The surface this binder covers on its target, a Mor transcription activator domain-containing protein from Aurantiacibacter, spans helices, strands and loops, and mixes hydrophobic side chains with polar and charged ones. The binder is a nanobody, numbered sequentially along its chain rather than by an antibody scheme. All structures and outcomes here are computed predictions, untested by experiment.

Target sequence: MATPNSFREIADVIGEDNAVRLIEALPTYRERSGRCWSERALLYVPKRISPDHHLAKILGQELADKLAEGFGGEMLKPANARIARRIVRDKLIRRRADDGGASIPDLSRAFHLTERQIRNILRRREVVGHQF

Starting nanobody, the first running best: QVKLEESGGGLVQAGRSLRLSCAASEHTGSLSIMGWFRQAPGKERESVAVINSSGSFISYADSVKGRFTISRDNAKKTLYLQMNSLKPEDTAVYYCAAMDEQDPFTFSWGQGTQVTVSS

Modelled complex:
Amino acid sequence: MATPNSFREIADVIGEDNAVRLIEALPTYRERSGRCWSERALLYVPKRISPDHHLAKILGQELADKLAEGFGGEMLKPANARIARRIVRDKLIRRRADDGGASIPDLSRAFHLTERQIRNILRRREVVGHQF
Amino acid sequence: QVKLEESGGGLVQAGRSLRLSCAASEHTGSLSIMGWFRQAPGKERESVAVINSSGSFISYADSVKGRFTISRDNAKKTLYLQMNSLKPEDTAVYYCAAMDEQDPFTFSWGQGTQVTVSS
């Protein structure tokens, strides 16, 4: 698995756009895993979130409460914002190809990627709901 | 604004132990996360260990697992790092970091304490 579960789990609760916006604001740190390192975001979710809490200010009270219900008292280490944006981009590319009939040249122009990159994205189907 | 002050660094032979402390002061709220980070000369700062307020979540860098133990004493507002079986590659400036429970977007940092491990 190349991408941690925490992004998808967060996005399932607050939506992808809000998840990316939240992750962009979080502090990051370097983490080694085997021979590799990565930068990851760090998110602590309180069990209860008051209106004064910065999570409520950035997301609104309703979404903040949903985070607390799902992750209250947990420390999450989602992928950094660059990776999160790539995941959302690739999902949109796959949807336009599958549902909208967009051609590889059309996708290449729209997303500013080579046709080879588009083919690679379409070949690597994302496992829905399991592998972020 | 929380003020963090590290202590316990020094020069030590490989295989020996050190205990780092970090005193937190001048803050009015709860600290949700505290941690130790380190930076060796010419390298980027990296995470060593992180602990939440209850101690229910602790995370270590792979390179220190089994050798280092993080702990915190909330009554004393103090964070600790017990460093056993030290290696020359553990040589770095060690920084204490803390996060206010109300603001998960910002770490406060101490000024650091030098740890030097000779072979």

Binder Phe57, in CDR2, rests against the target's Met75. If you try F57R, what do you expect for binding? A predicted improvement, and this variant becomes the running best. Arg57 keeps the Met75 contact and adds a salt bridge to target Glu74, while binder Asn52 gains a hydrogen bond to the backbone of target Gly73. Arginine probably suits this spot because its hydrocarbon stem can pack while its charged tip reaches the acid.

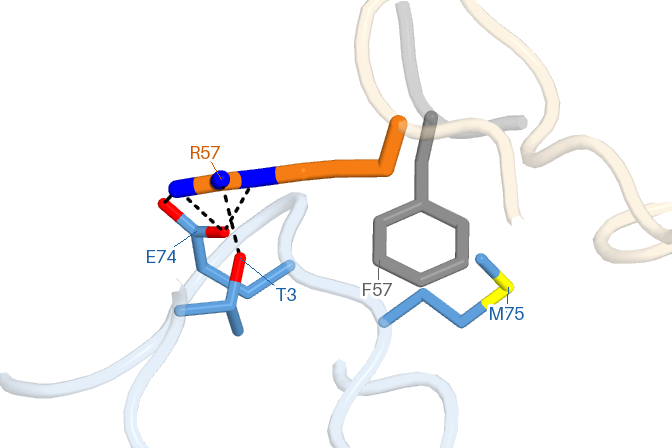
F57R beside target Glu74 and Met75, with the old side chain gray, the new one orange and the target's residues blue. The close-ups each come from a single predicted structure, whose polar contacts are dashed; the description keeps to bonds found in a majority of the models.

Does S53Y/M99Q/Q102E raise, lower or preserve predicted binding? Binder Ser53 in CDR2 grazes target Tyr44, and Met99 in CDR3 grazes target Pro27 and Tyr44. Binder Gln102, also in CDR3, lies against target His53 and shares a backbone hydrogen bond with His54.

The variant lowers it sharply and is dropped. Tyr53 finds no stable partner, Gln99 remains marginal, and Glu102 keeps the backbone bond but leaves target His53. Binder Asn52 also loses its hydrogen bond, and Glu101 its packing on target Tyr44. These losses may add up, but no single change can be blamed.

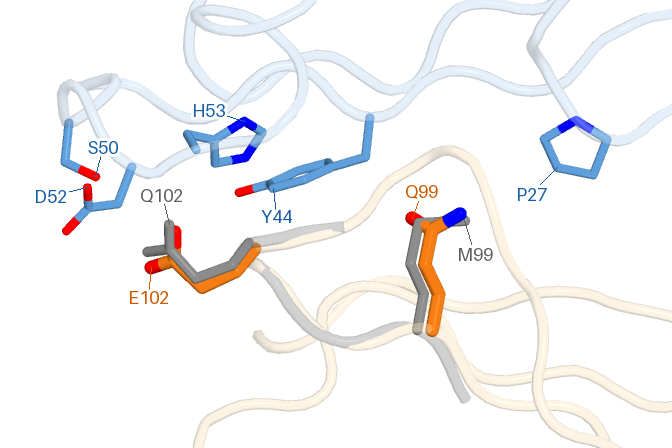
Q102E and M99Q near target Pro27, Tyr44, Asp52 and His53.

Does E101S/D103Q/P104T impair binding? In CDR3, Glu101 packs against target Tyr44 and hydrogen-bonds through its backbone to target His53, Asp103 touches and hydrogen-bonds to target His54, and Pro104 sits against target His53 and Leu55.

Yes, predicted binding is impaired, and the running best stands. Ser101 keeps its bond but loses Tyr44, Gln103 takes over the backbone bond to His54 from binder Gln102, and Thr104 only brushes the target. Binder Phe105 adds contacts with target Pro27 and Leu55, apparently too little to make up for a rearranged loop.

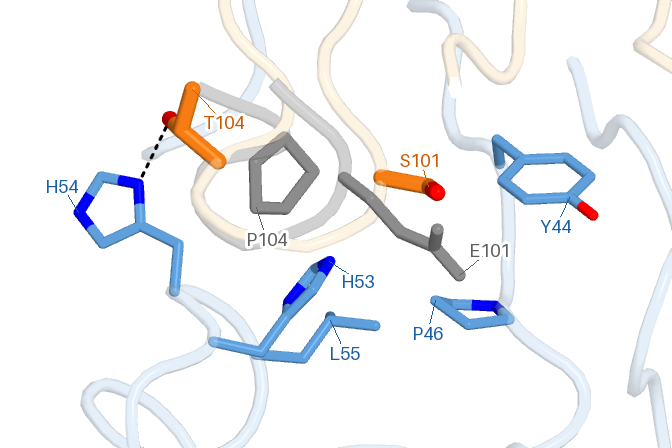
P104T and E101S with target Tyr44, His53, His54 and Leu55.

Binder Ile33, in CDR1, nestles against target Leu42, Tyr44 and Met75, and Pro104 against target His53 and Leu55. Does I33W/P104M hurt binding? Yes, it is predicted to hurt badly, and it is discarded. The variant cannot be placed reliably on the target, so there are no contacts to read. Tryptophan may be too bulky, or the loop may miss proline's rigidity.

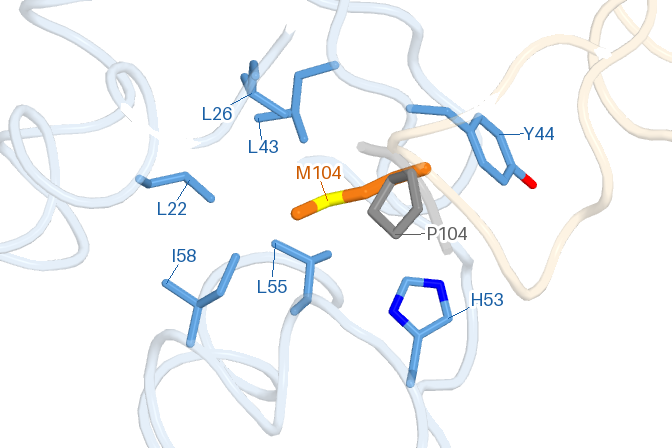
P104M near target Leu43, Tyr44, His53 and Leu55.

Does Q102E alone strengthen binding, given that binder Gln102 touches target His53 and pairs its backbone with His54? No, predicted binding gets weaker, so glutamine stays. Glu102 retains the backbone bond but loses the His53 contact. The side chains are nearly the same shape, which points to the new negative charge, perhaps unwelcome near target Asp52. The decline is smaller than with S53Y/M99Q/Q102E, suggesting that the other changes added to that loss.

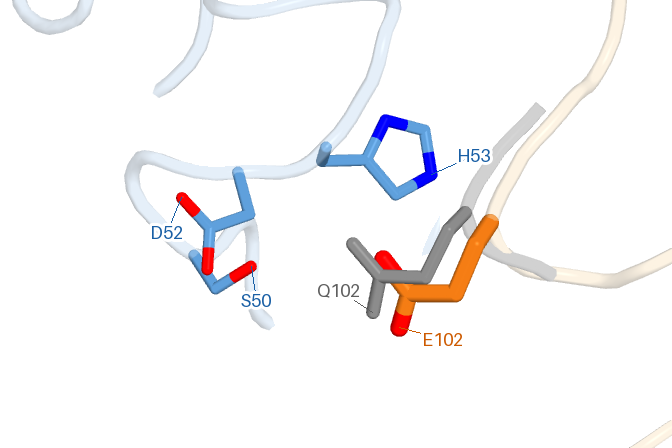
Q102E beside target Ser50, Asp52 and His53.

Binder Arg57 pairs with target Glu74 and touches Met75, Met99 skims target Pro27 and Tyr44, and Phe107 in CDR3 lies on target Pro27 and Leu42. Is R57F/M99Q/F107W bad news for binding?

No, the prediction is good news, and this variant is the new running best. Phe57 gives up the salt bridge but packs against target Met75 and Lys77, Gln99 brushes only Pro27, and Trp107 covers Pro27 and Leu42. Binder Val50 shifts from target Met75 to Leu42, Pro104 gains target Leu43, and Phe105 gains target Leu55, though Asn52 loses its hydrogen bond. Better hydrophobic packing overall may explain the gain. Since arginine beat phenylalanine on its own, the reversal at 57 need not be what helps.

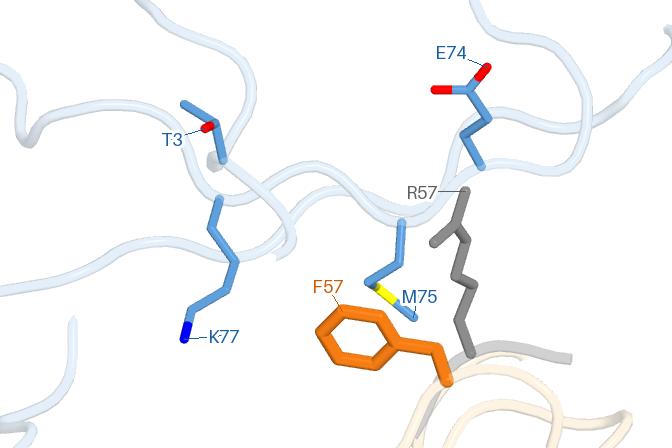
R57F with target Glu74, Met75 and Lys77.

Binder Phe105, in CDR3, sits among target Leu22, Ala25, Leu26, His54, Leu55 and Ile58. What would you anticipate from F105N? A steep predicted decline, leaving the running best in place. No dependable binding pose emerges. This single change shows how much rests on Phe105: a small polar amide presumably cannot fill a largely hydrophobic pocket or repay the cost of shedding its water.

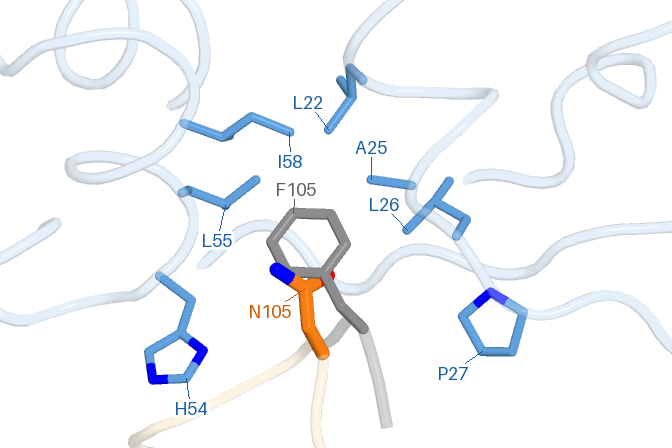
F105N, laid onto the earlier design's pose, among target Leu22, Ala25, Leu26, Leu55 and Ile58.

Binder Asp103 hydrogen-bonds to and touches target His54, while Phe105 occupies that leucine-lined pocket. Does D103V/F105W raise, lower or preserve predicted binding? It lowers it greatly and is set aside. The pose becomes uncertain. Valine's side chain cannot hydrogen-bond, and tryptophan may overfill the pocket; either or both could be responsible.

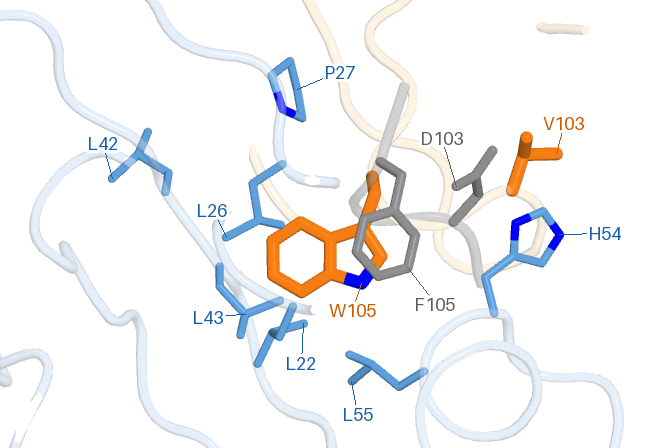
F105W and D103V, laid onto the earlier design's pose, near target Leu22, Leu26, His54 and Leu55.

In the running best, neither Ser53 nor Ser54 of CDR2 has a lasting contact with the target. Does S53H/S54D impair binding? No, it improves predicted binding, and both changes are carried forward. Binder His53 now packs against target Tyr44, while Asp54 makes no consistent contact. The new ring contact is a plausible cause, although the changes are not tested separately. A ring alone is no guarantee, since tyrosine at 53 found no partner earlier.

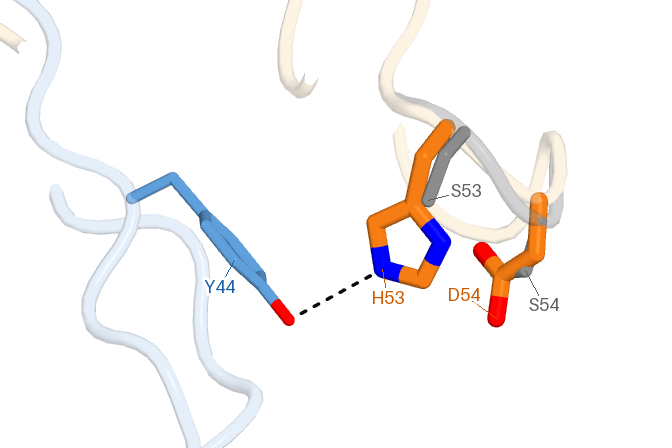
S53H and S54D near target Tyr44.

Does F57R/F105S hurt binding? Binder Phe57 now lies against target Leu42, Met75 and Lys77, and Phe105 fills the pocket around target Leu26 and Leu55.

Yes, predicted binding suffers heavily, and neither change is kept. Arg57 regains the salt bridge to target Glu74 and holds Met75, and binder Ser59 and Gln99 add hydrogen bonds to target Lys77 and the Leu42 backbone. Ser105, however, only skims target Ala25, Leu26, Pro27 and His54. Given the F105N result, the vacated pocket is the likelier cause, and the added polar contacts do not rescue it.

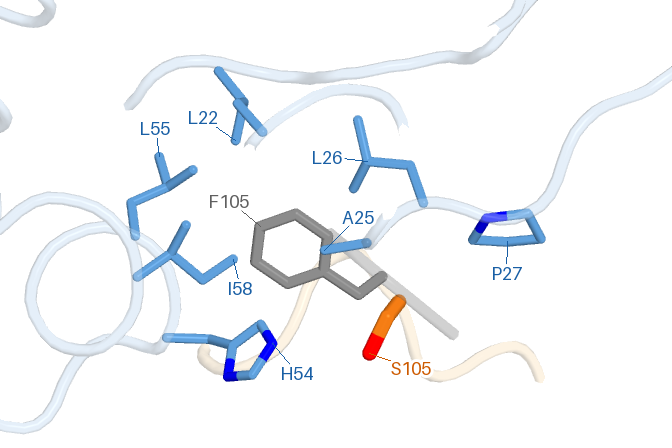
F105S among target Leu22, Ala25, Leu26, His54, Leu55 and Ile58.

Binder Ile33 touches target Leu42, Tyr44 and Met75, Phe57 touches target Leu42, Met75 and Lys77, and Phe105 sits in its pocket. Does I33E/F57W/F105W strengthen binding? No, predicted binding gets much weaker, and the running best holds. No trustworthy pose is found. A charge on a hydrophobic patch and the bulkier rings are all possible causes.

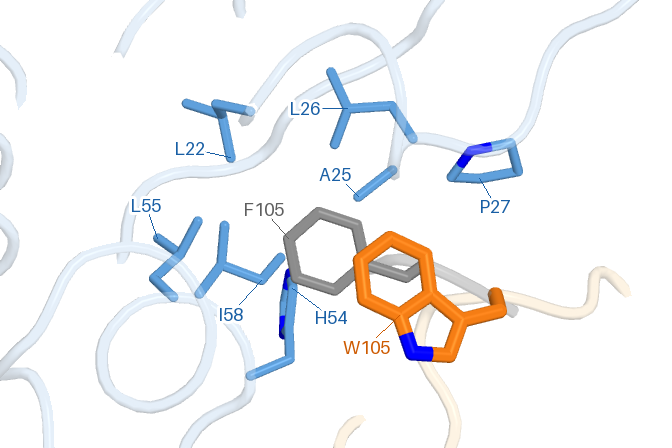
F105W with target Leu22, Leu26, His54, Leu55 and Ile58.

Binder Gln102 and Asp103 hydrogen-bond to target His54, and Pro104 rests on target Leu43, His53 and Leu55. Is Q102T/D103Q/P104W bad news for binding? Yes, the prediction is very bad news, and the variant is dropped. Its placement on the target is unresolved. Replacing this whole stretch may disturb the loop shape that presents binder Phe105.

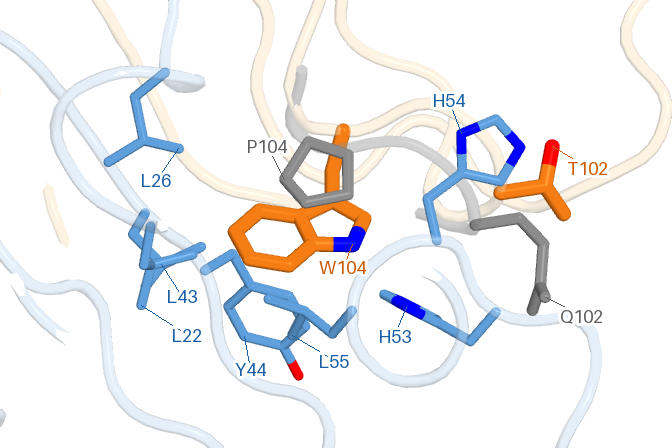
P104W and Q102T, laid onto the earlier design's pose, near target Leu43, His53, His54 and Leu55.

In CDR1, Ser32 touches target Tyr44, and Ile33 touches target Leu42, Tyr44 and Met75. What would you expect from S32I/I33L? A predicted decline, so both original residues stay. Ile32 still meets Tyr44 and binder Gln102 picks up target His53, but Leu33 retains only Met75. Leucine is the same size as isoleucine but branches farther out, so shape may matter here, although the change at 32 could contribute.

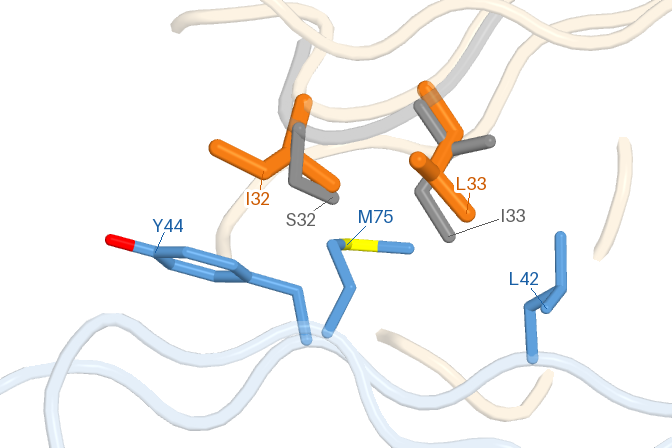
I33L and S32I against target Leu42, Tyr44 and Met75.

Binder Ile33 spans that same patch, and Asn52 in CDR2 also touches target Met75. Does I33L/N52W raise, lower or preserve predicted binding? It lowers it severely and is not kept. This variant has no credible pose, whereas the previous one with Leu33 did, which suggests that tryptophan at 52 crowds the area around Met75.

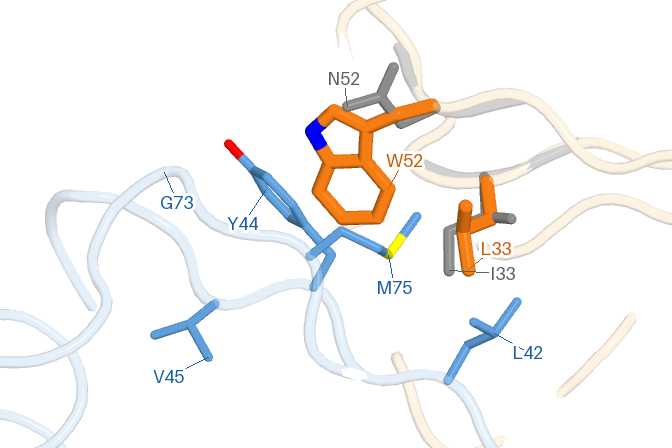
I33L and N52W, laid onto the earlier design's pose, near target Leu42, Tyr44, Gly73 and Met75.

Binder Phe57 covers target Leu42, Met75 and Lys77, while Trp107 now lies on target Pro27 alone. Does F57V/W107L impair binding? Yes, predicted binding is greatly impaired, and both rings stay. Val57 reaches only Met75, and Leu107 still touches Pro27. Binder Val50 slips from target Leu42 to Met75, and Ser59 gains a hydrogen bond to target Lys77. The smaller side chains probably bury less surface, but their shares of the loss are unknown.

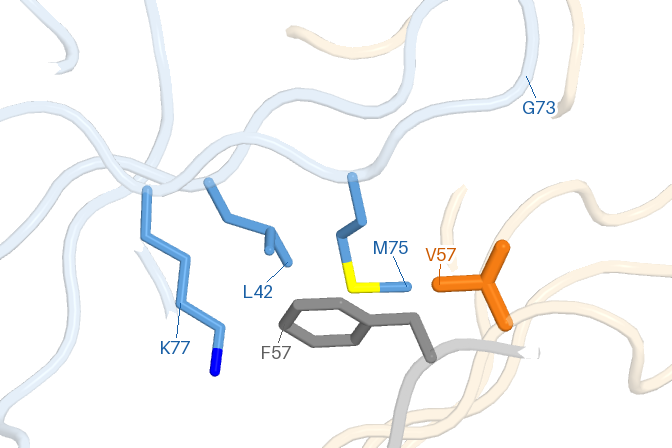
F57V with target Leu42, Met75 and Lys77.

Binder Phe57 makes those same contacts, Gln102 pairs its backbone with target His54, and Pro104 meets target Leu43, His53 and Leu55. Does F57G/Q102L/P104Y hurt binding? Yes, it is predicted to hurt considerably, and it is discarded. Without a reliable pose, one can only suspect lost packing at 57, a distorted CDR3, or both.

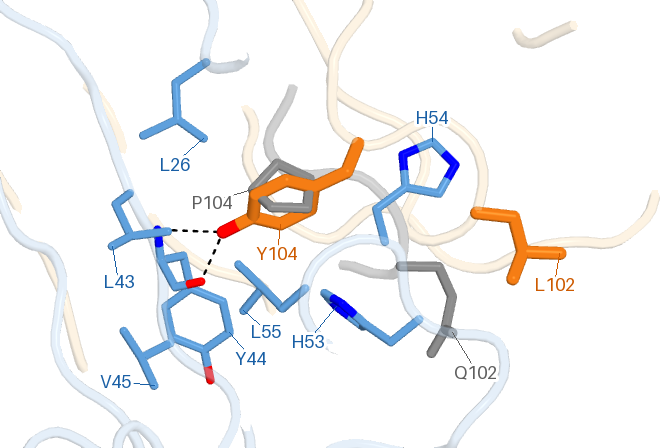
P104Y and Q102L, laid onto the earlier design's pose, near target Leu43, Tyr44, His53, His54 and Leu55.

The best design overall carries S53H/S54D/M99Q/F107W, with position 57 back at phenylalanine. Its predicted binding is far better than the starting design's, and its interface is modelled with confidence.

Final sequence: QVKLEESGGGLVQAGRSLRLSCAASEHTGSLSIMGWFRQAPGKERESVAVINHDGSFISYADSVKGRFTISRDNAKKTLYLQMNSLKPEDTAVYYCAAQDEQDPFTWSWGQGTQVTVSS

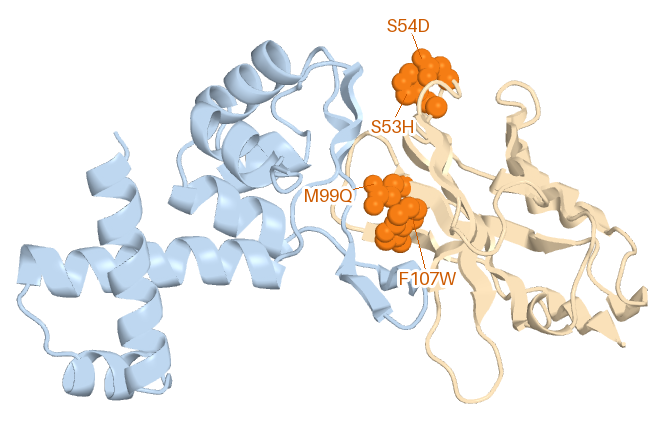
The whole final complex, with the target pale blue, the binder pale orange and side chains that differ from the start as orange spheres.

The predictions favor, above all, phenylalanine at binder position 105, filling the pocket lined by target Leu22, Ala25, Leu26, Leu55 and Ile58. Small polar residues fare badly there, as do both variants containing tryptophan, though these carry other changes. They also favor keeping Glu101, Gln102, Asp103 and Pro104, which lay CDR3 along target His53 and His54, and avoiding a negative charge at 102.

On the target's Leu42, Tyr44 and Met75 patch, the favored binder has isoleucine at 33, a modest side chain at 52, and histidine at 53 alongside Asp54. Position 57 accepts phenylalanine for packing or arginine to reach target Glu74, while variants that shrink it do poorly. Tryptophan at 107, introduced together with Gln99, covers target Pro27. The binder's framework, never varied, adds a salt bridge from Glu44 to target Arg30 and packing from Phe37 and Ser47 onto target Tyr29. Overall, the predictions favor preserving close hydrophobic fit and adding contacts at its edges, rather than forcing in bulk or trading that fit for polar bonds.